# Mutating a nanobody against V-type ATP synthase subunit F

The target was subunit F of a bacterial V-type ATP synthase. The site spanned strands near the start of its chain, a neighbouring loop, and helical segments lying mostly toward its C terminus.

Target sequence: MATTYRIAAVGDWESVMGFRAIGLDTYPVASVEEAKDKIRELAKTDCAVIYLTETLAKDMEELLDRYKDELRPAIILIPGREGSLGIGKENLQRAIERAVGADIL

Starting nanobody: QVQLQESGGGLVQAGGSLRLSCAASGNIISFIRSGWYRQAPGKERELVASISGSGSTKYADSVKGRFTISRDNAKNTVYLQMNSLKPEDTAVYYCAALFLIDDPDDGGRLRIKLYWGQGTQVTVSS

Predicted starting complex, target first:
């Protein structure tokens, strides 16, 4: 069992820049296929939460369905350019509790 | 830098009560979930009770109705009130906590970290 977990943001450059500023690991991608590859890669790591932009998510519903019942990673959809502006400490805590808290403890 | 300190274990007769405490110290951005596990000799570690930052609780079937988990936000402390104790409750009880931190060992990046206490022995005699 990992003792430290990471929180990632995956999306186009403009959408993920704000998440870097608040301390998340950010992964700008240029295409849906690059996004899918990054998600699969992160799923093999100690990544607990992936924030994914809705514009990318709409073109990968099959992949997201695969992870919806997995303990990790929890994939949280964020609205396009508004996503990083809406992330506060309270919002992040609530997302983490939904994604991993009950399953780890 | 974050540490968990357990207290409250000991020897008690069947039917008695104990209150375990788990105090967290250090820089914690958010409390995500904390709880108690126990491990009796020859058995696997099992969840006893947990409580989330929002107050949601979870209990093992074997302790439901007898044990109560609670949290004091001002002191960053979680309590397990154990009533109507039985010999089968005898175990080492471990506090575990899942916190959001800005990890100084990782450039201040946000990390979700799981911490464990050292364990405290609870012995219930017949």
């Amino acid at each position: 069992m990992a003792t430290t977990y990471r929180i990632a943001a995956v999306g186009d450059w403009e959408s993920v820049m704000g998440f870097r500023a608040i301390g998340l690991d950010t992964y700008p991608v240029a295409s849906v296929e690059e996004a899918k590859d990054k998600i699969r890669e992160l799923a093999k790591t100690d990544c607990a939460v992936i924030y994914l932009t809705e514009t990318l998510a709409k073109d990968m519903e099959e992949l997201l369905d695969r992870y919806k019942d997995e303990l990790r990673p929890a994939i949280i959809l964020i609205p396009g350019r508004e996503g990083s502006l809406g992330i506060g400490k309270e919002n992040l805590q609530r997302a983490i509790e939904r994604a991993v808290g009950a399953d780890i403890l | 830098q974050v540490q968990l300190q357990e207290s409250g274990g000991g020897l008690v007769q069947a039917g008695g009560s104990l209150r375990l405490s788990c105090a967290a110290s250090g820089n914690i951005i958010s409390f995500i979930r904390s709880g108690w596990y126990r491990q009796a000799p020859g058995k696997e570690r099992e969840l006893v009770a947990s409580i989330s930052g929002s107050g949601s609780t979870k209990y093992a079937d074997s302790v439901k109705g007898r044990f109560t988990i609670s949290r004091d936000n001002a002191k960053n402390t979680v309590y397990l009130q154990m009533n109507s104790l039985k010999p089968e409750d005898t175990a080492v009880y471990y506090c575990a906590a899942l916190f959001l931190i800005d990890d100084p060992d990782d450039g201040g990046r946000l990390r979700i970290k799981l911490y464990w206490g050292q364990g405290t022995q609870v012995t219930v005699s017949s």

Structures and outcomes alike reflected what a computational model predicted for the interface, and nothing was measured at the bench. Each mutant was built on and compared with the best design so far, called the reference. All mutations were in the nanobody, whose binding loops are CDR1, CDR2 and CDR3. Numbering is sequential along each chain and follows no antibody scheme.

## Serine 30 to aspartate, arginine 111 to glycine

With Asp30 in CDR1 and Gly111 in CDR3, computed binding went down sharply, and no reliable complex emerged. Ser30 had rested against target Gln93, while Arg111 had lain across target Thr4 and Arg6 and formed a salt bridge with Asp25. Glycine has no side chain to do that work, although either mutation could have been responsible.

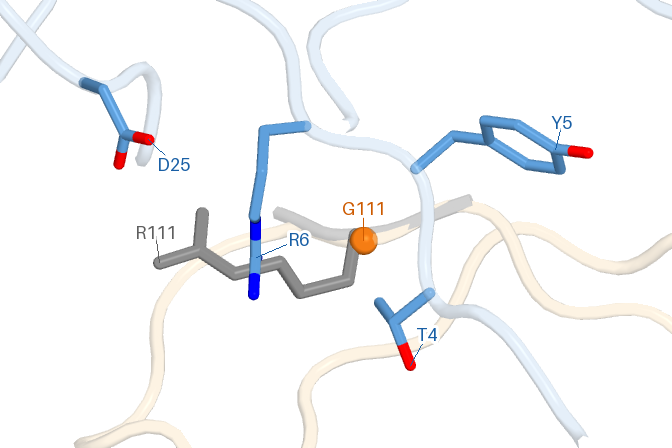
Arginine 111 to glycine, with the old side chain gray, the new residue orange, and target Thr4, Arg6 and Asp25 blue. Only one of the repeated predictions is pictured each time, with dashes for its possible hydrogen bonds; the text goes by what most predictions agree on, which may be fewer bonds.

## Leucine 110 to valine, arginine 111 to glycine

Pairing Gly111 with Val110 also sent computed binding far down, leaving the pose uncertain. Leu110 had touched target Gly23 and hydrogen-bonded to it, backbone to backbone. Suspicion fell on the shared loss of Arg111, though neither mutant isolated it.

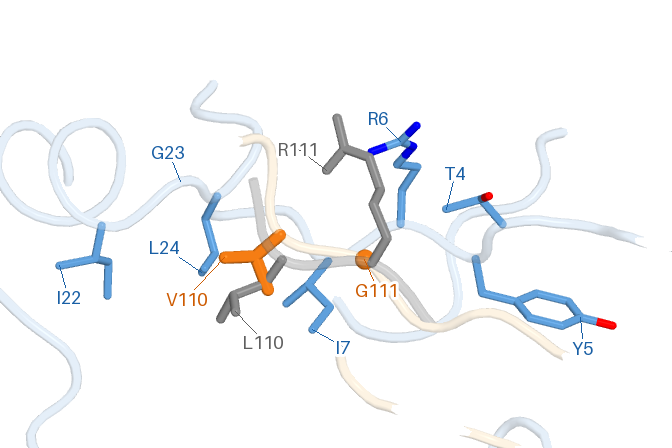
Leucine 110 to valine and arginine 111 to glycine, near target Thr4, Arg6 and Gly23.

## Isoleucine 32 to arginine, serine 54 to glycine

Computed binding dropped steeply with Arg32 in CDR1 and Gly54 in CDR2, and the nanobody could not be placed confidently. Ile32 had nestled against Gln93, Ile96 and Glu97 on a target helix, whereas Ser54 only grazed Glu97. A long, charged side chain may have suited Ile32's place poorly.

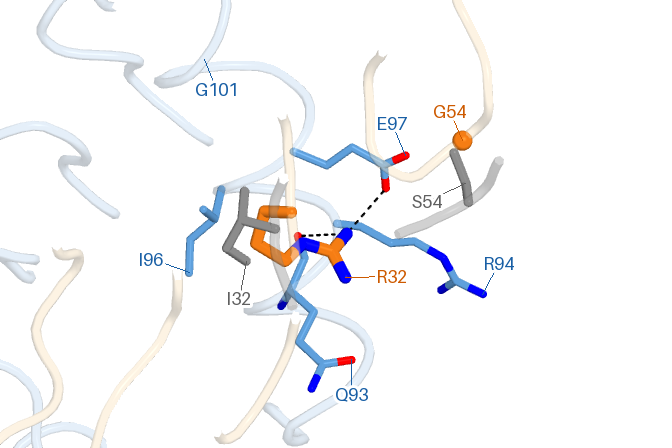
Isoleucine 32 to arginine and serine 54 to glycine, near target Gln93, Ile96 and Glu97.

## Glycine 53 to methionine

Met53 in CDR2 left computed binding about level, and the reference was kept. The glycine backbone had hydrogen-bonded to target Glu97, against which methionine packed instead. Elsewhere, Ser30 gained a hydrogen bond to target Gln93 and Leu100 lost target Leu92, so gains and losses may have cancelled.

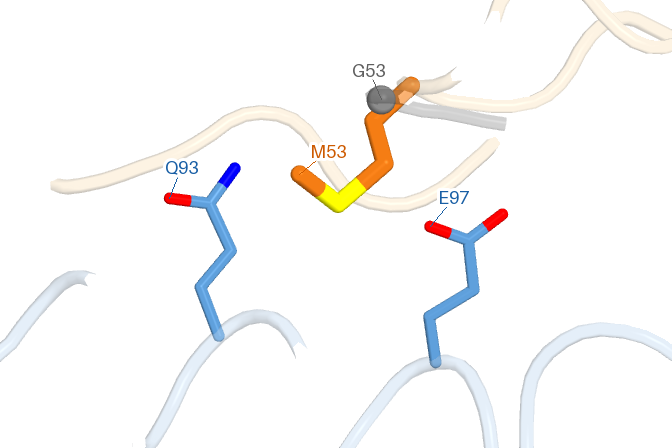
Glycine 53 to methionine, beside target Gln93 and Glu97.

## Leucine 100 to phenylalanine

On its own, Phe100 in CDR3 drove computed binding far down, with no dependable pose. Leucine had fitted against Leu92 and Ile96 on the target helix. Both side chains are hydrophobic, so the ring's bulk or shape was the likely problem.

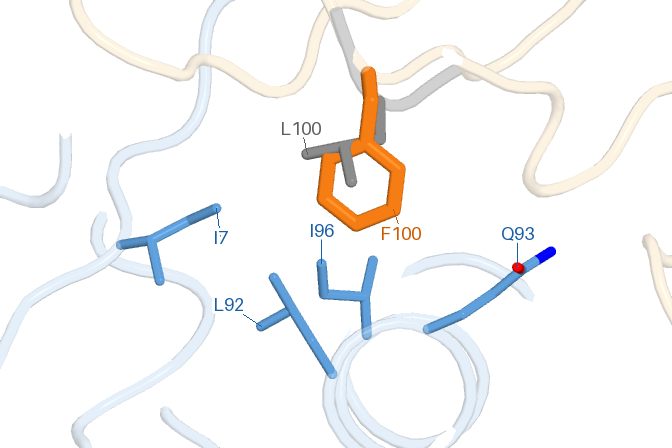
Leucine 100 to phenylalanine, beside target Leu92 and Ile96.

## Arginine 33 to serine, isoleucine 112 to aspartate

Ser33 in CDR1 and Asp112 in CDR3 brought a large fall in computed binding and no trustworthy complex. Arg33 had contacted target Gly101, Ala102 and Leu105, hydrogen-bonding to the Leu105 backbone. Ile112 had paired its backbone with target Tyr5 and packed among Tyr5, Ile7 and Ile96. A charge in that hydrophobic patch was probably costly, as losing Arg33 may have been.

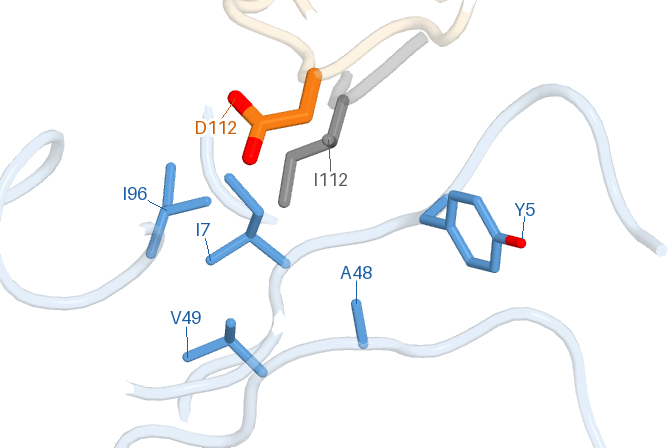
Isoleucine 112 to aspartate, laid onto the earlier pose near target Tyr5, Ile7 and Ile96.

## Serine 50 to aspartate, arginine 109 to threonine

Computed binding went down with Asp50 in CDR2 and Thr109 in CDR3. Arg109 had made a salt bridge with target Asp25 and a hydrogen bond to the Leu24 backbone, and short, neutral threonine kept neither. Position 50 stayed marginal, while Leu100 lost its packing on the target helix. Either set of lost contacts could have contributed.

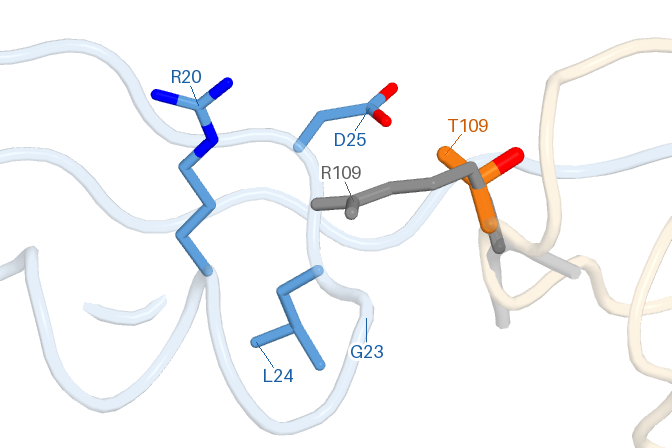
Arginine 109 to threonine, near target Leu24 and Asp25.

## Phenylalanine 31 to leucine, lysine 58 to arginine

With Leu31 in CDR1 and Arg58 in CDR2, computed binding went up, and this mutant became the reference. The contacts did not explain why. The Phe31 backbone had hydrogen-bonded to target Gln93, yet leucine made no consistent contact here, and position 58 merely brushed target Ala102 before and after.

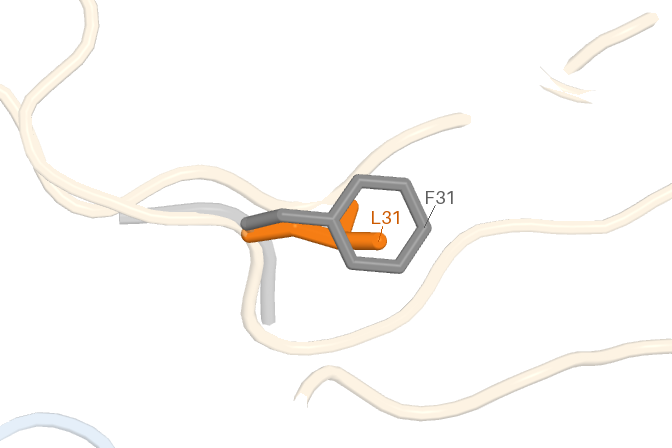
Phenylalanine 31 to leucine, with no target residue near enough to draw.

## Arginine 58 to leucine, arginine 109 to serine

Leu58 and Ser109 together lowered computed binding greatly. In the new reference, Arg109 lay against target Gly23, near the like-charged Arg20; serine scarcely reached the target. Leu58 made no lasting contact, Ser54 lost a hydrogen bond to target Glu97, and Leu114 lost target Leu105. The result hinted again that position 109 needed length or positive charge.

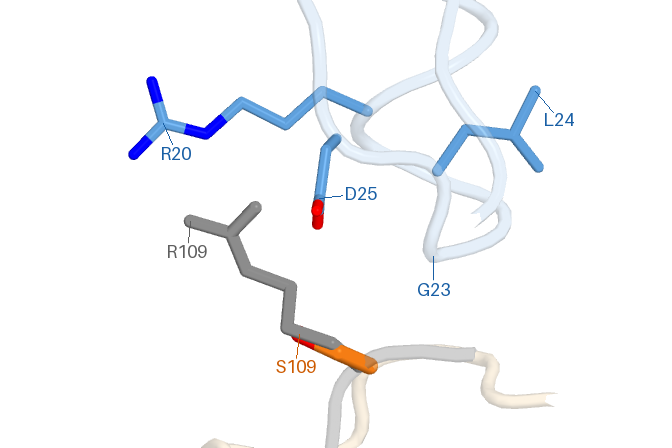
Arginine 109 to serine, near target Arg20, Gly23 and Asp25.

## Arginine 111 to glutamate

Glu111 alone took computed binding far down and left no convincing pose. Arginine had covered target Thr4 and Arg6 and paired with Asp25. Glutamate would set one negative charge against another, suggesting that the salt bridge mattered, as would fit both earlier Gly111 mutants.

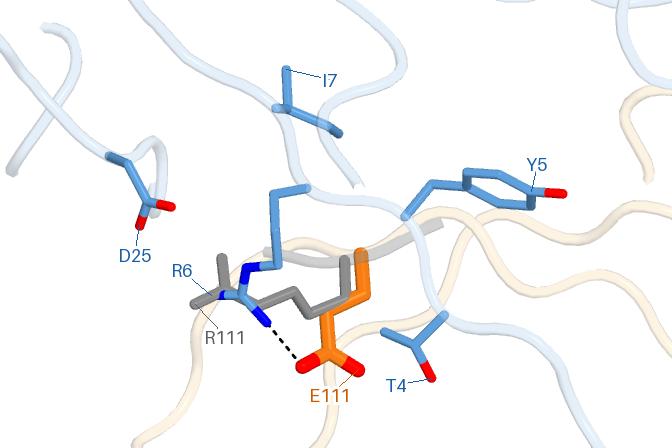
Arginine 111 to glutamate, beside target Thr4, Arg6 and Asp25.

## Aspartate 102 to arginine

Arg102 in CDR3 raised computed binding and was carried forward. Aspartate had made no stable contact, whereas arginine hydrogen-bonded to the backbone of target Ile22. Its reach and ability to donate hydrogen bonds plausibly helped. Other contacts shifted too: Leu47 and Ser50 settled against target Leu105, while Ser52 lost target Glu97.

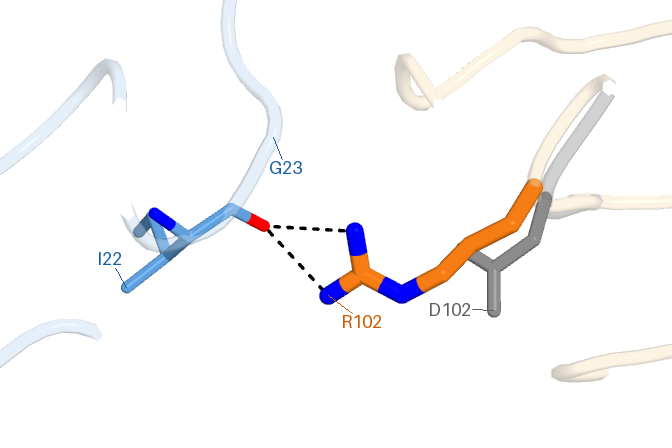
Aspartate 102 to arginine, beside target Ile22 and Gly23.

## Serine 50 to isoleucine, leucine 110 to serine

Computed binding fell heavily with Ile50 and Ser110, and the nanobody adopted a different pose. Ser50 had hydrogen-bonded to the backbone of target Leu105, but isoleucine lay against target Asp69 and Glu70. Ser110 lost leucine's packing and backbone bond with target Gly23. Added bulk at one position or lost hydrophobic surface at the other could have displaced the binder.

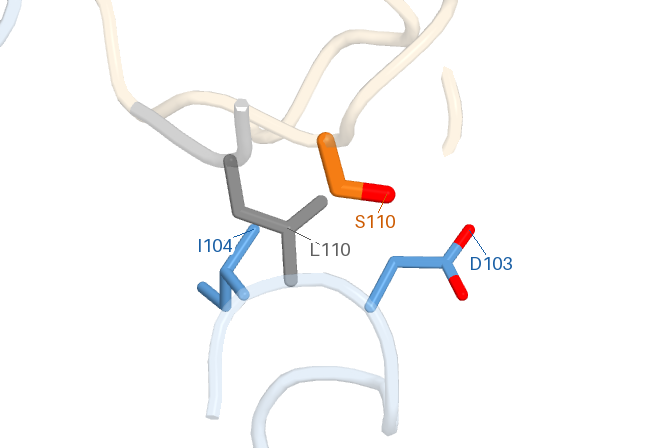
Leucine 110 to serine, with the old binder laid onto the new pose near target Asp103 and Ile104.

## Arginine 33 to lysine, isoleucine 112 to valine

The combination of Lys33 and Val112 sent computed binding steeply down, with no reliable placement. Lysine kept the charge but perhaps not arginine's hydrogen bond to target Leu105. Valine, one carbon smaller than isoleucine, may have underfilled the space among target Tyr5, Ile7 and Ile96. Their effects could not be separated.

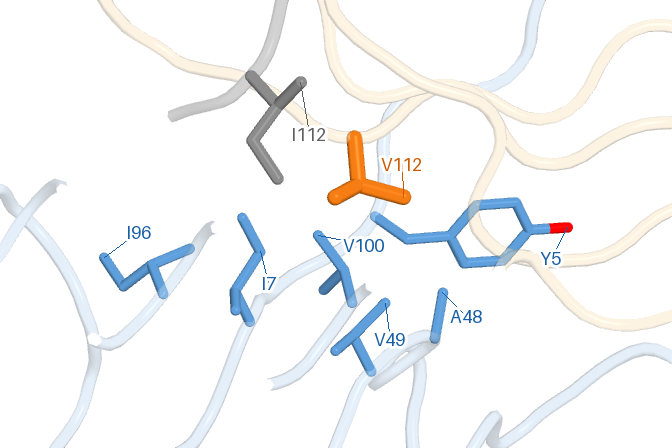
Isoleucine 112 to valine, among target Tyr5, Ile7 and Ile96.

## Serine 52 to threonine, isoleucine 112 to leucine

Computed binding held roughly steady with Thr52 in CDR2 and Leu112, and neither was retained. Leucine preserved the backbone bond to target Tyr5 and the packing against Ile7 and Ile96, though not against Tyr5. Threonine made fuller contact with target Glu97 than serine had. Position 112 apparently tolerated an aliphatic side chain of equal size.

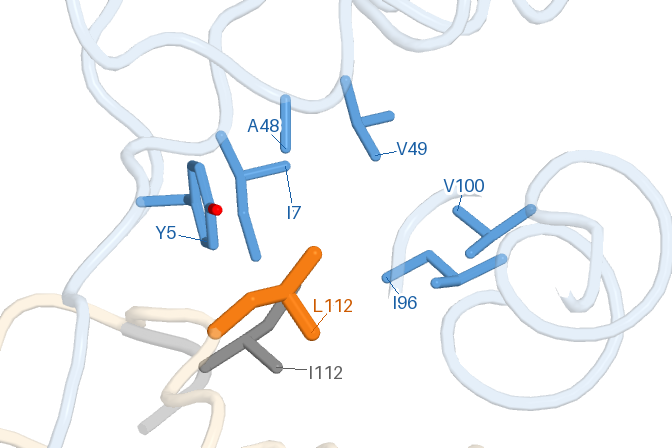
Isoleucine 112 to leucine, among target Tyr5, Ile7 and Ile96.

## Serine 30 to asparagine, isoleucine 112 to phenylalanine

With Asn30 and Phe112, computed binding went far down and the pose became uncertain. The ring may have crowded the patch that isoleucine had filled. However, Ser30 had hydrogen-bonded to target Gln93, so its replacement could also have mattered.

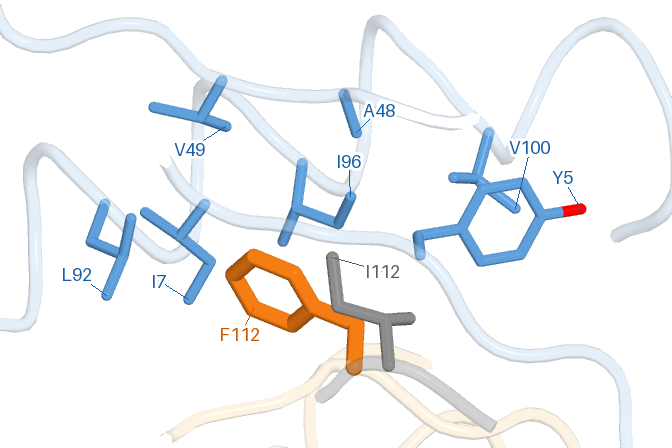
Isoleucine 112 to phenylalanine, among target Tyr5, Ile7, Leu92 and Ile96.

## Isoleucine 29 to serine, arginine 109 to lysine

Ser29 in CDR1 and Lys109 moved computed binding up, giving a new reference. Position 29 had no persistent contact before or after. Arg109 had hydrogen-bonded to the backbone of target Arg20, close to its positive charge. Lysine stayed against target Gly23 but formed a salt bridge with Asp25. Trading repulsion for attraction was a plausible cause, although lysine was not tested alone.

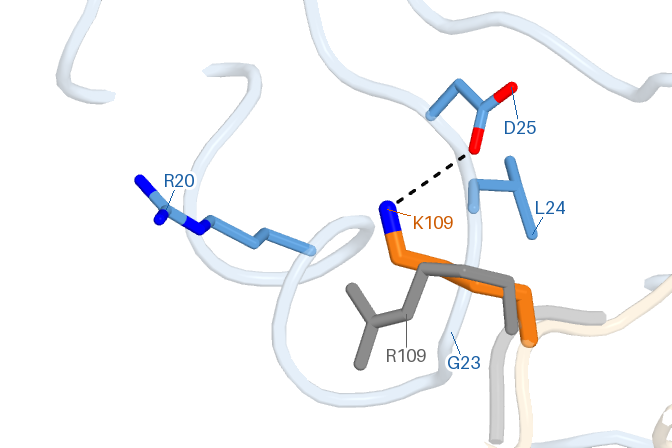
Arginine 109 to lysine, near target Arg20, Gly23 and Asp25.

## Leucine 114 to threonine

Thr114 in CDR3 brought computed binding down. It kept the backbone bond to target Thr3 and the contact with Leu105, but leaned on Thr3 instead of Tyr5. Neighbouring Ile112, Lys113 and Tyr115 lost target Ile96, Thr4 and Ala2, respectively. The smaller, polar side chain seemed to loosen this whole stretch.

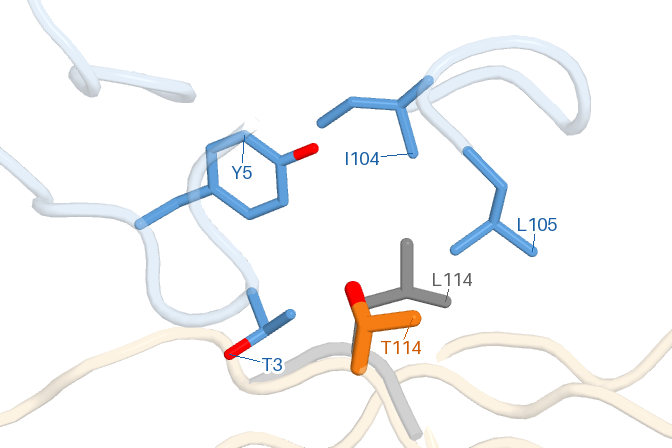
Leucine 114 to threonine, beside target Thr3, Tyr5 and Leu105.

## The final design and what the predictions favored

The best design carried isoleucine 29 to serine, phenylalanine 31 to leucine, lysine 58 to arginine, aspartate 102 to arginine and arginine 109 to lysine. Its computed binding was far above the starting nanobody's, and its interface was predicted with confidence.

Final sequence: QVQLQESGGGLVQAGGSLRLSCAASGNISSLIRSGWYRQAPGKERELVASISGSGSTRYADSVKGRFTISRDNAKNTVYLQMNSLKPEDTAVYYCAALFLIRDPDDGGKLRIKLYWGQGTQVTVSS

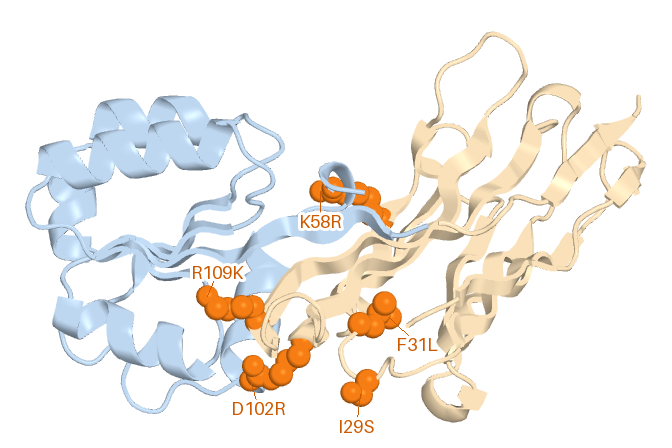
The final complex, with the target pale blue, the nanobody pale orange and the mutated side chains as orange spheres.

The predictions favored a CDR3 running along the target's first strand and nearby loop, with Leu110, Ile112 and Leu114 making backbone hydrogen bonds to target Gly23, Tyr5 and Thr3. Medium-sized aliphatic side chains suited the hydrophobic surface: Ile32, Leu100 and isoleucine or leucine at 112 gathered around target Ile96, while Leu114 joined Arg33, Tyr37 and Leu98 around target Leu105.

Long, positive side chains were favored alongside, with Arg111 and Lys109 pairing with target Asp25 and Arg102 reaching the backbone of target Ile22. The clearest things to avoid, each tested alone, were glutamate at 111, phenylalanine at 100 and threonine at 114. Paired mutations argued less firmly against replacing Ile32, Arg33 or Leu110, placing a short neutral residue at 109, or changing size or charge at 112.